Researcher: A phenylalanine sits among the largely polar loops of this site on Gll3955, a protein from Gloeobacterales.

The target sequence, possibly a single domain, is: MWRSGVLAGLAAGLVLPGLVSAQADIQNNYNGAYLEGRSVAEQNLKQAQFYKANLRGVDFSSSDLRGASLFAASLRGANFNKARLDDAELSNADLQGAKLDQAVLAGAYMTAARLKDVSVDGADFTGTIINNQQKTYQCGRATGTNGLTKRQTRRTLGC

The starting minibinder is: MDRLEKEILRTADFLSEEKLEKGIFTEKEIETVREKALKFYRENAGKSARDAVADAADFIVAVFSPEFSDVEYSEEEIEEILS

Predicted complex (target, then binder):
Amino acid sequence: MWRSGVLAGLAAGLVLPGLVSAQADIQNNYNGAYLEGRSVAEQNLKQAQFYKANLRGVDFSSSDLRGASLFAASLRGANFNKARLDDAELSNADLQGAKLDQAVLAGAYMTAARLKDVSVDGADFTGTIINNQQKTYQCGRATGTNGLTKRQTRRTLGC
Amino acid sequence: MDRLEKEILRTADFLSEEKLEKGIFTEKEIETVREKALKFYRENAGKSARDAVADAADFIVAVFSPEFSDVEYSEEEIEEILS
């Protein structure tokens, strides 16, 4: 599927996920990309690179982002429901208002990530590197059990 | 250098980048914060590496991006940290 937006994206460094699997190659490099509001749900984005990308409101639901770099990305309101984020780099990312319900974040790096108003029902934080201030905040509100890993969110946070 | 030490330094470098460009912090001051954060991590990682890196990152945020921190350093404390 070829759209005029693909050419404009390439000129500005913006690349549409569905049209660019051949162009993104195995690395899936979207560093600095402007993808606000896009849908990349149910996609294989393992080890994809989104360093400092604008991903506000992006739909990543049910996508495989294991080992992806989202370091310092703008992710306000992004949807990660049921996403796989094992070992992903989310440090310094702005996740305010993002949805992480049922996401798996096992071993993810989230130091200095901004997690205000994030929904985390059923998320799995096993081994996640997360600031103590953030952990305490989420413990006051976390509920649920992850449908894939069968782990209780509160237990994975060490509440 | 292990992965968690690299995480500390990436966080410090990211949060200080604009402040260095604007002259708010000097290169020496940034290196001092990097060194103090790593020293704290190394001294405490034996008990819990995850807690040590989390606390080191909280320290870095409190110094370089206090608007995002619940920790409040006085002006005198900041001067001591940076010296």
């Amino acid at each position: 599927m070829w759209r005029s937006g693909v050419l404009a994206g390439l000129a500005a460094g913006l690349v549409l996920p569905g049209l660019v699997s051949a162009q993104a190659d195995i690395q899936n490099n979207y560093n600095g990309a402007y993808l606000e509001g896009r849908s990349v749900a149910e996609q294989n984005l393992k080890q994809a690179q989104f360093y400092k990308a604008n991903l506000r409101g992006v739909d990543f639901s049910s996508s495989d982002l294991r080992g992806a770099s989202l370091f310092a990305a703008s992710l306000r309101g992004a949807n990660f429901n049921k996403a796989r984020l094992d070992d992903a780099e989310l440090s310094n990312a702005d996740l305010q208002g993002a949805k992480l319900d049922q996401a798996v974040l096992a071993g993810a790096y989230m130091t200095a990530a901004r997690l205000k108003d994030v929904s985390v029902d059923g998320a799995d934080f096993t081994g996640t590197i997360i600031n103590n201030q953030q952990k305490t905040y989420q413990c006051g509100r976390a509920t649920g059990t992850n449908g894939l890993t069968k782990r209780q969110t509160r237990r994975t946070l060490g509440c | 250098m292990d992965r968690l030490e690299k995480e500390i330094l990436r966080t410090a470098d990211f949060l200080s980048e604009e402040k260095l460009e604007k002259g708010i912090f000097t290169e020496k001051e940034i290196e001092t914060v990097r060194e103090k954060a790593l020293k704290f991590y190394r001294e405490n990682a034996g008990k819990s590496a995850r807690d040590a890196v989390a606390d080191a990152a909280d320290f870095i945020v409190a110094v370089f991006s206090p608007e995002f921190s619940d920790v409040e350093y006085s002006e005198e404390e900041i001067e001591e940290i940076l010296s």

How do they meet?

Modeller: The binder's first helix lies across that residue, the target's Phe71, while its third helix and following loop reach the target's Asn131 and Gln133. All structures and binding changes here are computed by a model that scores predicted interfaces, not measured.

Researcher: The first round changes aspartate 51 to histidine and aspartate 58 to glutamate. In the third helix, these respectively form a salt bridge with the target's Lys135 and a hydrogen bond with its Asn131. What happens?

Modeller: Predicted affinity falls, so the start remains the running best. No reliable pose emerges, and either the lost charge or the longer acid could be responsible.

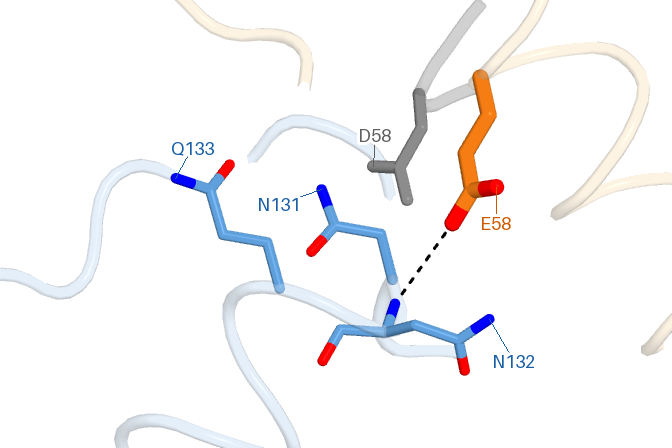
Aspartate 58 to glutamate near Asn131, Asn132 and Gln133, with the old side chain gray, the new one orange and target residues blue. The close-ups each come from a single predicted structure, whose polar contacts are dashed; a bond that most other predictions lack is treated as absent in the text.

Researcher: What about alanine 57 to lysine? The alanine rests against the target's Thr111.

Modeller: That is a much poorer predicted binder, with no dependable placement. A long, charged side chain probably cannot fit where a methyl group sits.

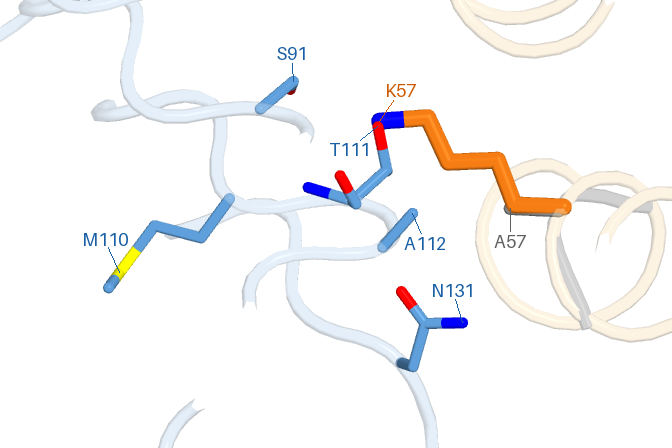
Alanine 57 to lysine, overlaid on the earlier pose near the target's Thr111 and Ala112.

Researcher: Next is arginine 10 to tryptophan, in the first helix. The arginine touches the target's Phe71 and pairs with its Glu89.

Modeller: It comes out ahead in the prediction and becomes the running best. The indole meets the target's Leu16, Pro17 and Phe71, and this nonpolar packing seems to outweigh the lost salt bridge, although the binder's Glu7 now lies near the like-charged Glu89.

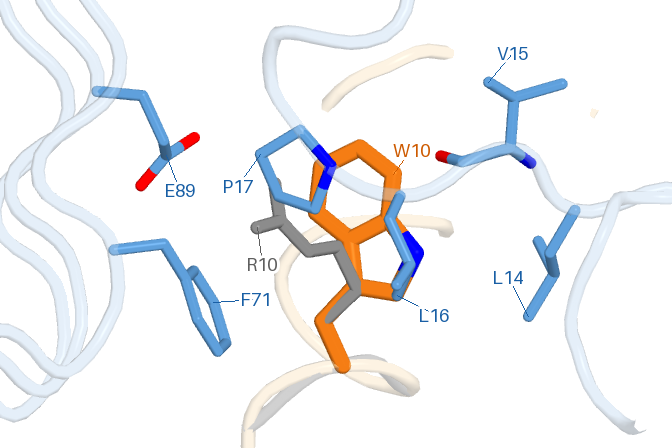
Arginine 10 to tryptophan near the target's Leu16, Pro17, Phe71 and Glu89, with the old binder overlaid on the new pose.

Researcher: And aspartate 70 to glutamate? This loop residue lies against the target's Gln133, with a backbone hydrogen bond.

Modeller: The substitution is expected to help, and it carries forward. Glu70 keeps the packing without that bond, so the contacts do not explain the gain.

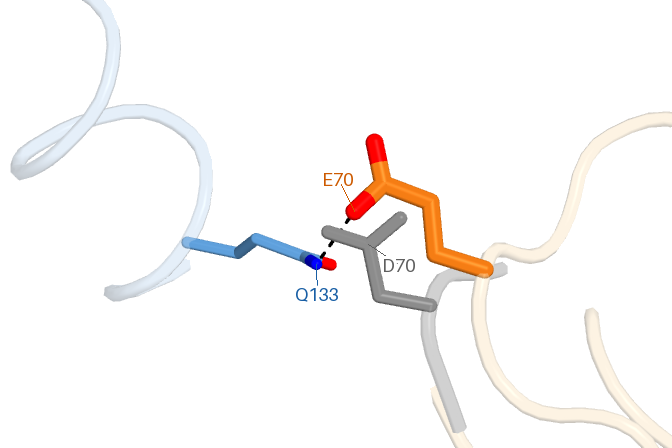
Aspartate 70 to glutamate beside the target's Gln133.

Researcher: Now take arginine 3 to methionine, glutamate 7 to tyrosine and arginine 50 to asparagine. On the target, the first pairs with Glu89, the second hydrogen-bonds to Ser91, both touch Tyr109, and the third contacts Gly127 and Ile129.

Modeller: The variant is far inferior by the score and has no convincing pose. Losing the first helix's polar contacts may matter, but the substitutions cannot be separated.

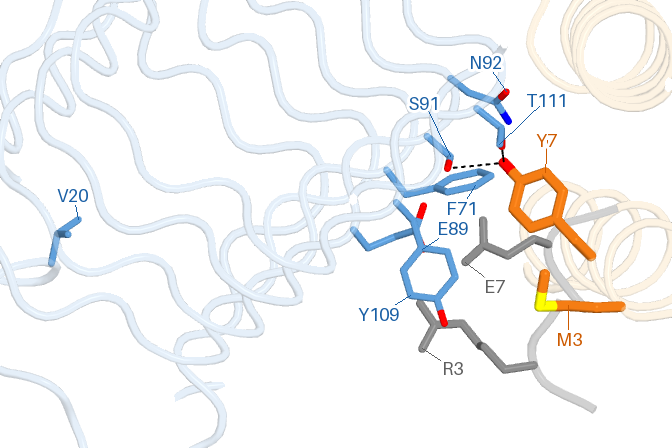
Glutamate 7 to tyrosine and arginine 3 to methionine near the target's Glu89, Ser91 and Tyr109.

Researcher: What of leucine 4 to valine, glutamate 7 to phenylalanine and phenylalanine 14 to valine? The leucine touches the target's Tyr109, the glutamate bonds to its Ser91, and the ring sits among its Lys52, Phe71, Ala72 and Asn92.

Modeller: Predicted affinity falls steeply, and the model cannot place the binder with confidence. Valines plausibly leave gaps and phenylalanine cannot supply the hydrogen bond, though no single cause is isolated.

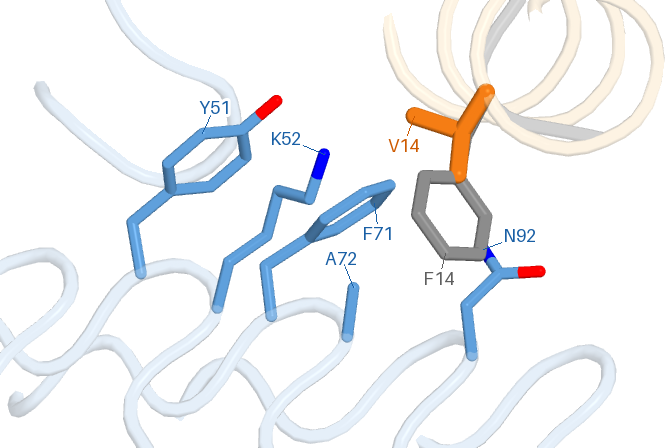
Phenylalanine 14 to valine, overlaid on the earlier pose near the target's Lys52, Phe71, Ala72 and Asn92.

Researcher: Another round combines glutamate 21 to glutamine, arginine 34 to tyrosine and arginine 50 to serine. Only the last has steady contacts beforehand, with the target's Gly127 and Ile129.

Modeller: This is a better predicted binder, and all three substitutions enter the running best. The pose shifts, with Gln21 making no steady contact and Ser50 just grazing the target. In the binder's second helix, Tyr34 and Ile30 meet the target's Trp2, and Glu27 meets its Arg3. That added surface may explain the gain, but the credit belongs to the set.

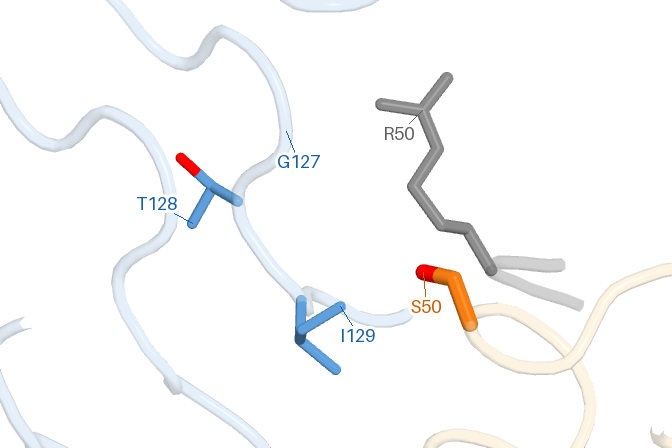
Arginine 50 to serine near the target's Gly127, Thr128 and Ile129.

Researcher: How does leucine 4 to phenylalanine fare? The leucine leans on the target's Tyr109.

Modeller: It is about level by the score and is not kept. The ring reaches the target's Ile129 as well, but the binder's Glu27 loses its packing against the target's Arg3, perhaps offsetting that.

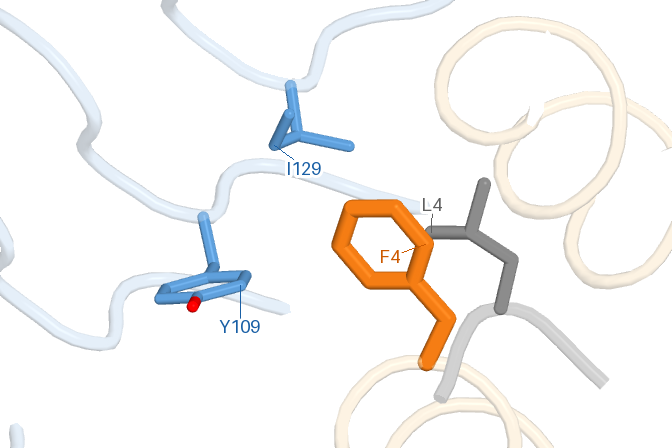
Leucine 4 to phenylalanine beside the target's Tyr109 and Ile129.

Researcher: And aspartate 58 to tryptophan, at the hydrogen bond to the target's Asn131?

Modeller: It comes out far behind in the prediction, without a trustworthy pose. Since the variant with glutamate here also trails, this spot may need a short hydrogen-bond acceptor.

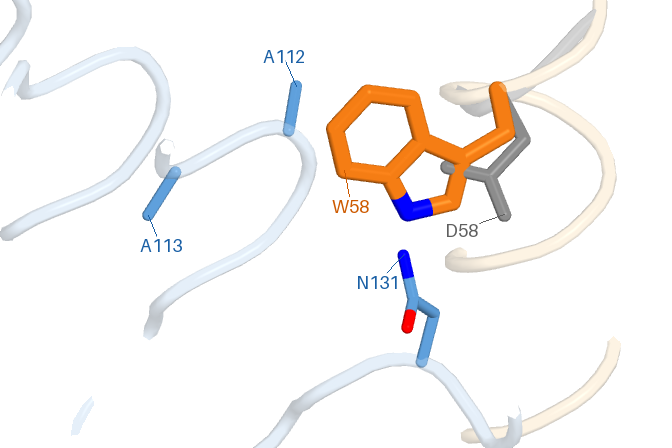
Aspartate 58 to tryptophan, overlaid on the earlier pose near the target's Ala112, Ala113 and Asn131.

Researcher: Consider glutamate 27 to tyrosine, alanine 57 to tryptophan and glutamate 70 to glutamine. These respectively pair with the target's Arg3, brush its Thr111 and Ala112, and hydrogen-bond to its Gln133.

Modeller: Together they are expected to hurt badly, and the placement is uncertain. Crowding at binder position 57 would fit the lysine result, though the other substitutions may contribute.

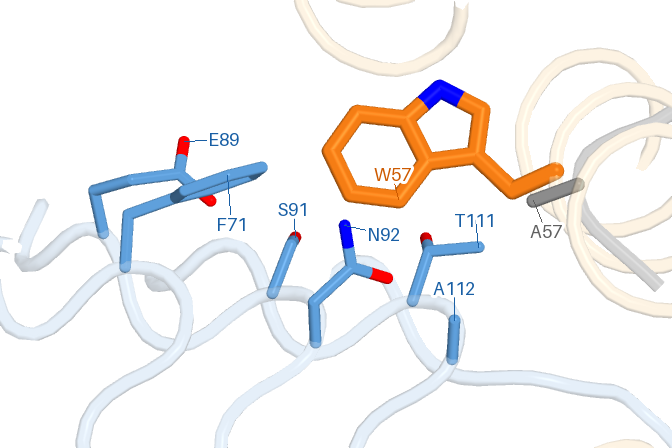
Alanine 57 to tryptophan near the target's Asn92, Thr111 and Ala112.

Researcher: What about tryptophan 10 to arginine? The indole currently rests on the target's Phe71.

Modeller: Predicted affinity drops sharply. Arginine touches Phe71 and regains the Glu89 salt bridge, but the pose moves: the binder's Arg3 loses that same partner, and its Leu4 leaves the target's Tyr109. The indole appears to help seat the whole helix.

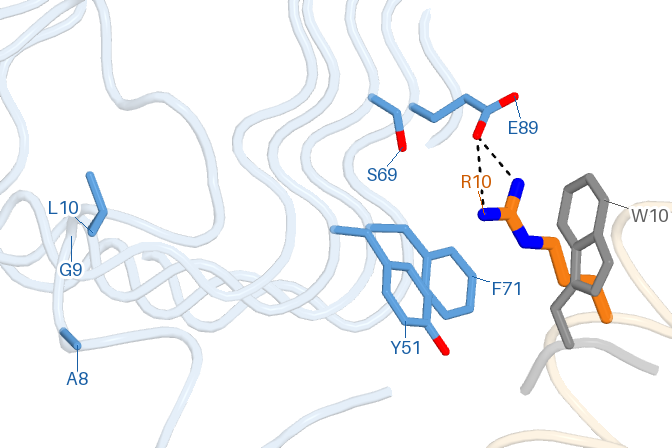
Tryptophan 10 to arginine near the target's Phe71 and Glu89.

Researcher: Next come arginine 3 to methionine and glutamate 31 to aspartate. The arginine engages the target's Glu89 and Tyr109, and the glutamate touches its Met1.

Modeller: The pair is greatly inferior by the score. The new methionine keeps Tyr109 but cannot pair with Glu89, while the aspartate touches the target's Trp2. The missing salt bridge is a likely cause, though it is not tested alone.

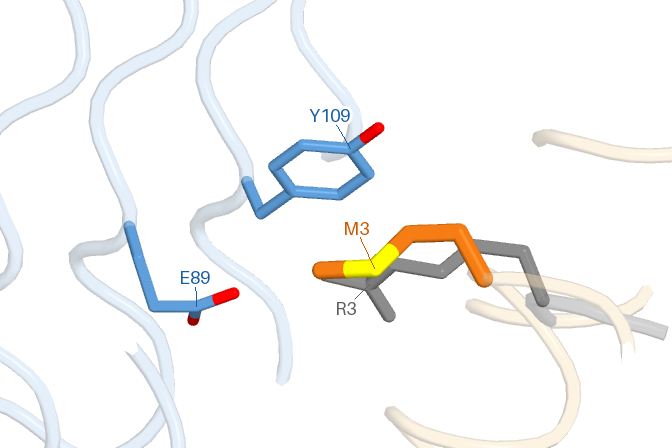
Arginine 3 to methionine beside the target's Glu89 and Tyr109.

Researcher: Then glutamate 27 to proline, phenylalanine 68 to methionine and glutamate 70 to aspartate? Their target partners are Arg3, Arg114 and Gln133, respectively.

Modeller: That makes a far poorer predicted binder. Both loop residues keep their partners, though Asp70 lacks the hydrogen bond. The pose shifts, Pro27 meets the target's Val6, and the binder's Ile30 and Tyr34 leave the target's Trp2. Proline may be disturbing the second helix.

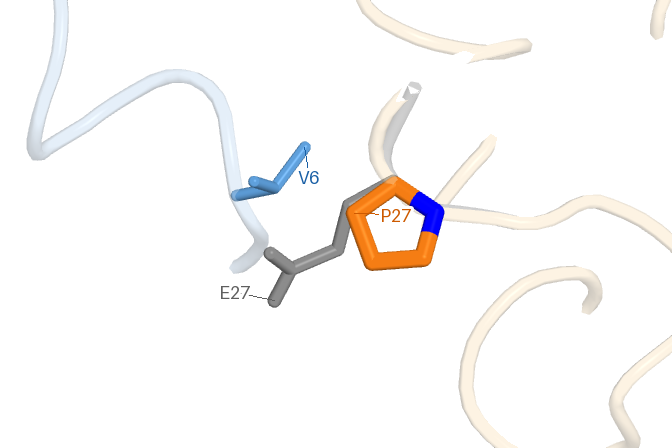
Glutamate 27 to proline near the target's Val6, with the old binder overlaid on the new pose.

Researcher: What does glutamate 27 to tryptophan do alone, at the salt bridge with the target's Arg3?

Modeller: It comes out behind in the prediction. The indole only skims the target's Leu7, and the binder's Tyr34 loses the target's Trp2. The charge pair may help hold the target's N-terminal segment against this helix.

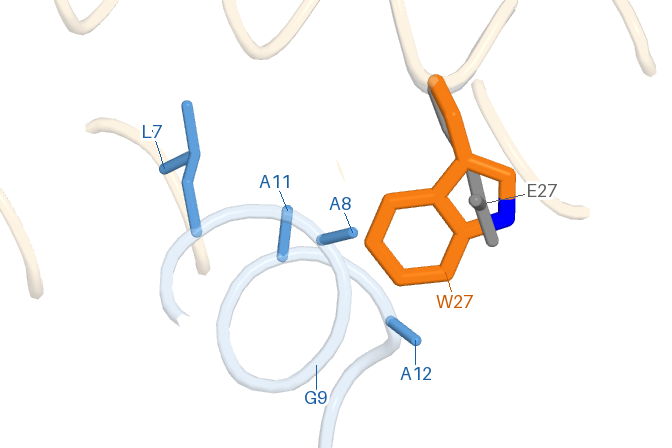
Glutamate 27 to tryptophan near the target's Leu7 and Ala8, with the old binder overlaid on the new pose.

Researcher: And tryptophan 10 to lysine, again over the target's Phe71?

Modeller: It is expected to hurt considerably. Lysine still touches Phe71, but the pose changes and the second helix loses packing against the target's Trp2 and Arg3. As with arginine, a flexible cation seems a poor substitute for a broad ring.

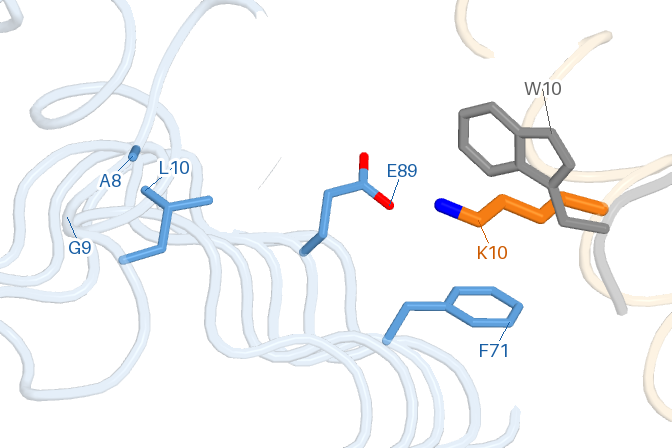
Tryptophan 10 to lysine near the target's Phe71 and Glu89.

Researcher: Take threonine 11 to methionine, valine 61 to leucine and phenylalanine 68 to aspartate. In turn, they hydrogen-bond to the target's Asn92, graze its Ala112 and lie against its Arg114.

Modeller: Predicted affinity falls a long way, with no credible pose. The lost hydroxyl, added bulk or missing ring could each be at fault.

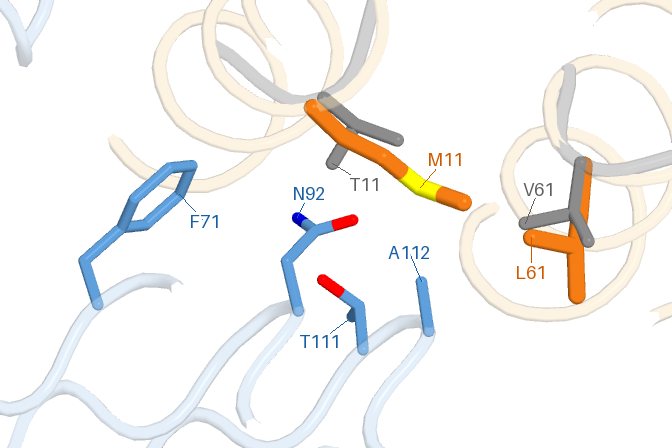
Threonine 11 to methionine and valine 61 to leucine, overlaid on the earlier pose near the target's Asn92, Thr111 and Ala112.

Researcher: What about leucine 15 to glutamine with phenylalanine 68 to tyrosine? The leucine hardly reaches the target's Asn92, and the ring rests on its Arg114.

Modeller: This pair is superior by the score, and both are kept. Gln15 hydrogen-bonds to Asn92, Tyr68 stays against Arg114, and the binder's Val53 gains contact with the target's Thr111. Matching amide to amide plausibly helps, although neither substitution is isolated.

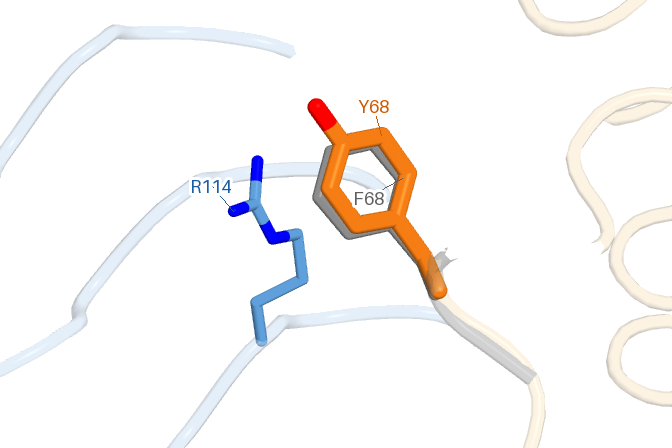
Phenylalanine 68 to tyrosine beside the target's Arg114.

Researcher: Which design is best overall?

Modeller: That one, which comes out far ahead of the start in the prediction and has a confidently modelled interface. It carries Trp10, Gln15, Gln21, Tyr34, Ser50, Tyr68 and Glu70.

Its sequence is: MDRLEKEILWTADFQSEEKLQKGIFTEKEIETVYEKALKFYRENAGKSASDAVADAADFIVAVFSPEYSEVEYSEEEIEEILS

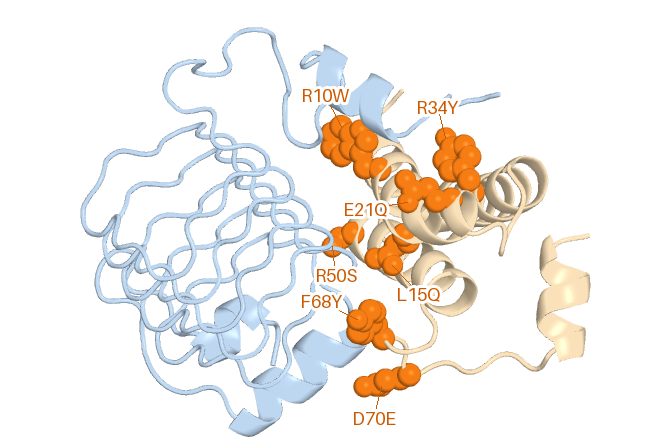
The whole final complex, with the target pale blue, the binder pale orange and side chains that differ from the start as orange spheres.

Researcher: So what does this target want from a binder?

Modeller: The predictions favor aromatic rings at binder positions 10 and 14 around the target's Phe71, with the clearest evidence for Trp10. Polar partners surround them: the binder's Arg3 for the target's Glu89, Glu7 for Ser91 and Thr111, Thr11 and Gln15 for Asn92, and Glu17 for Lys52. They also favor the binder's short Asp58 at the target's Asn131, glutamate over aspartate at binder position 70 and, more tentatively, a ring at 68 against the target's Arg114. In the second helix, the favored design keeps Glu27 and sets Ile30 and Tyr34 against the target's Trp2. The predictions argue against bulk at binder positions 57 and 58, lysine or arginine at 10, and replacing the charges at 3 and 27, though several of these lessons rest on combined substitutions.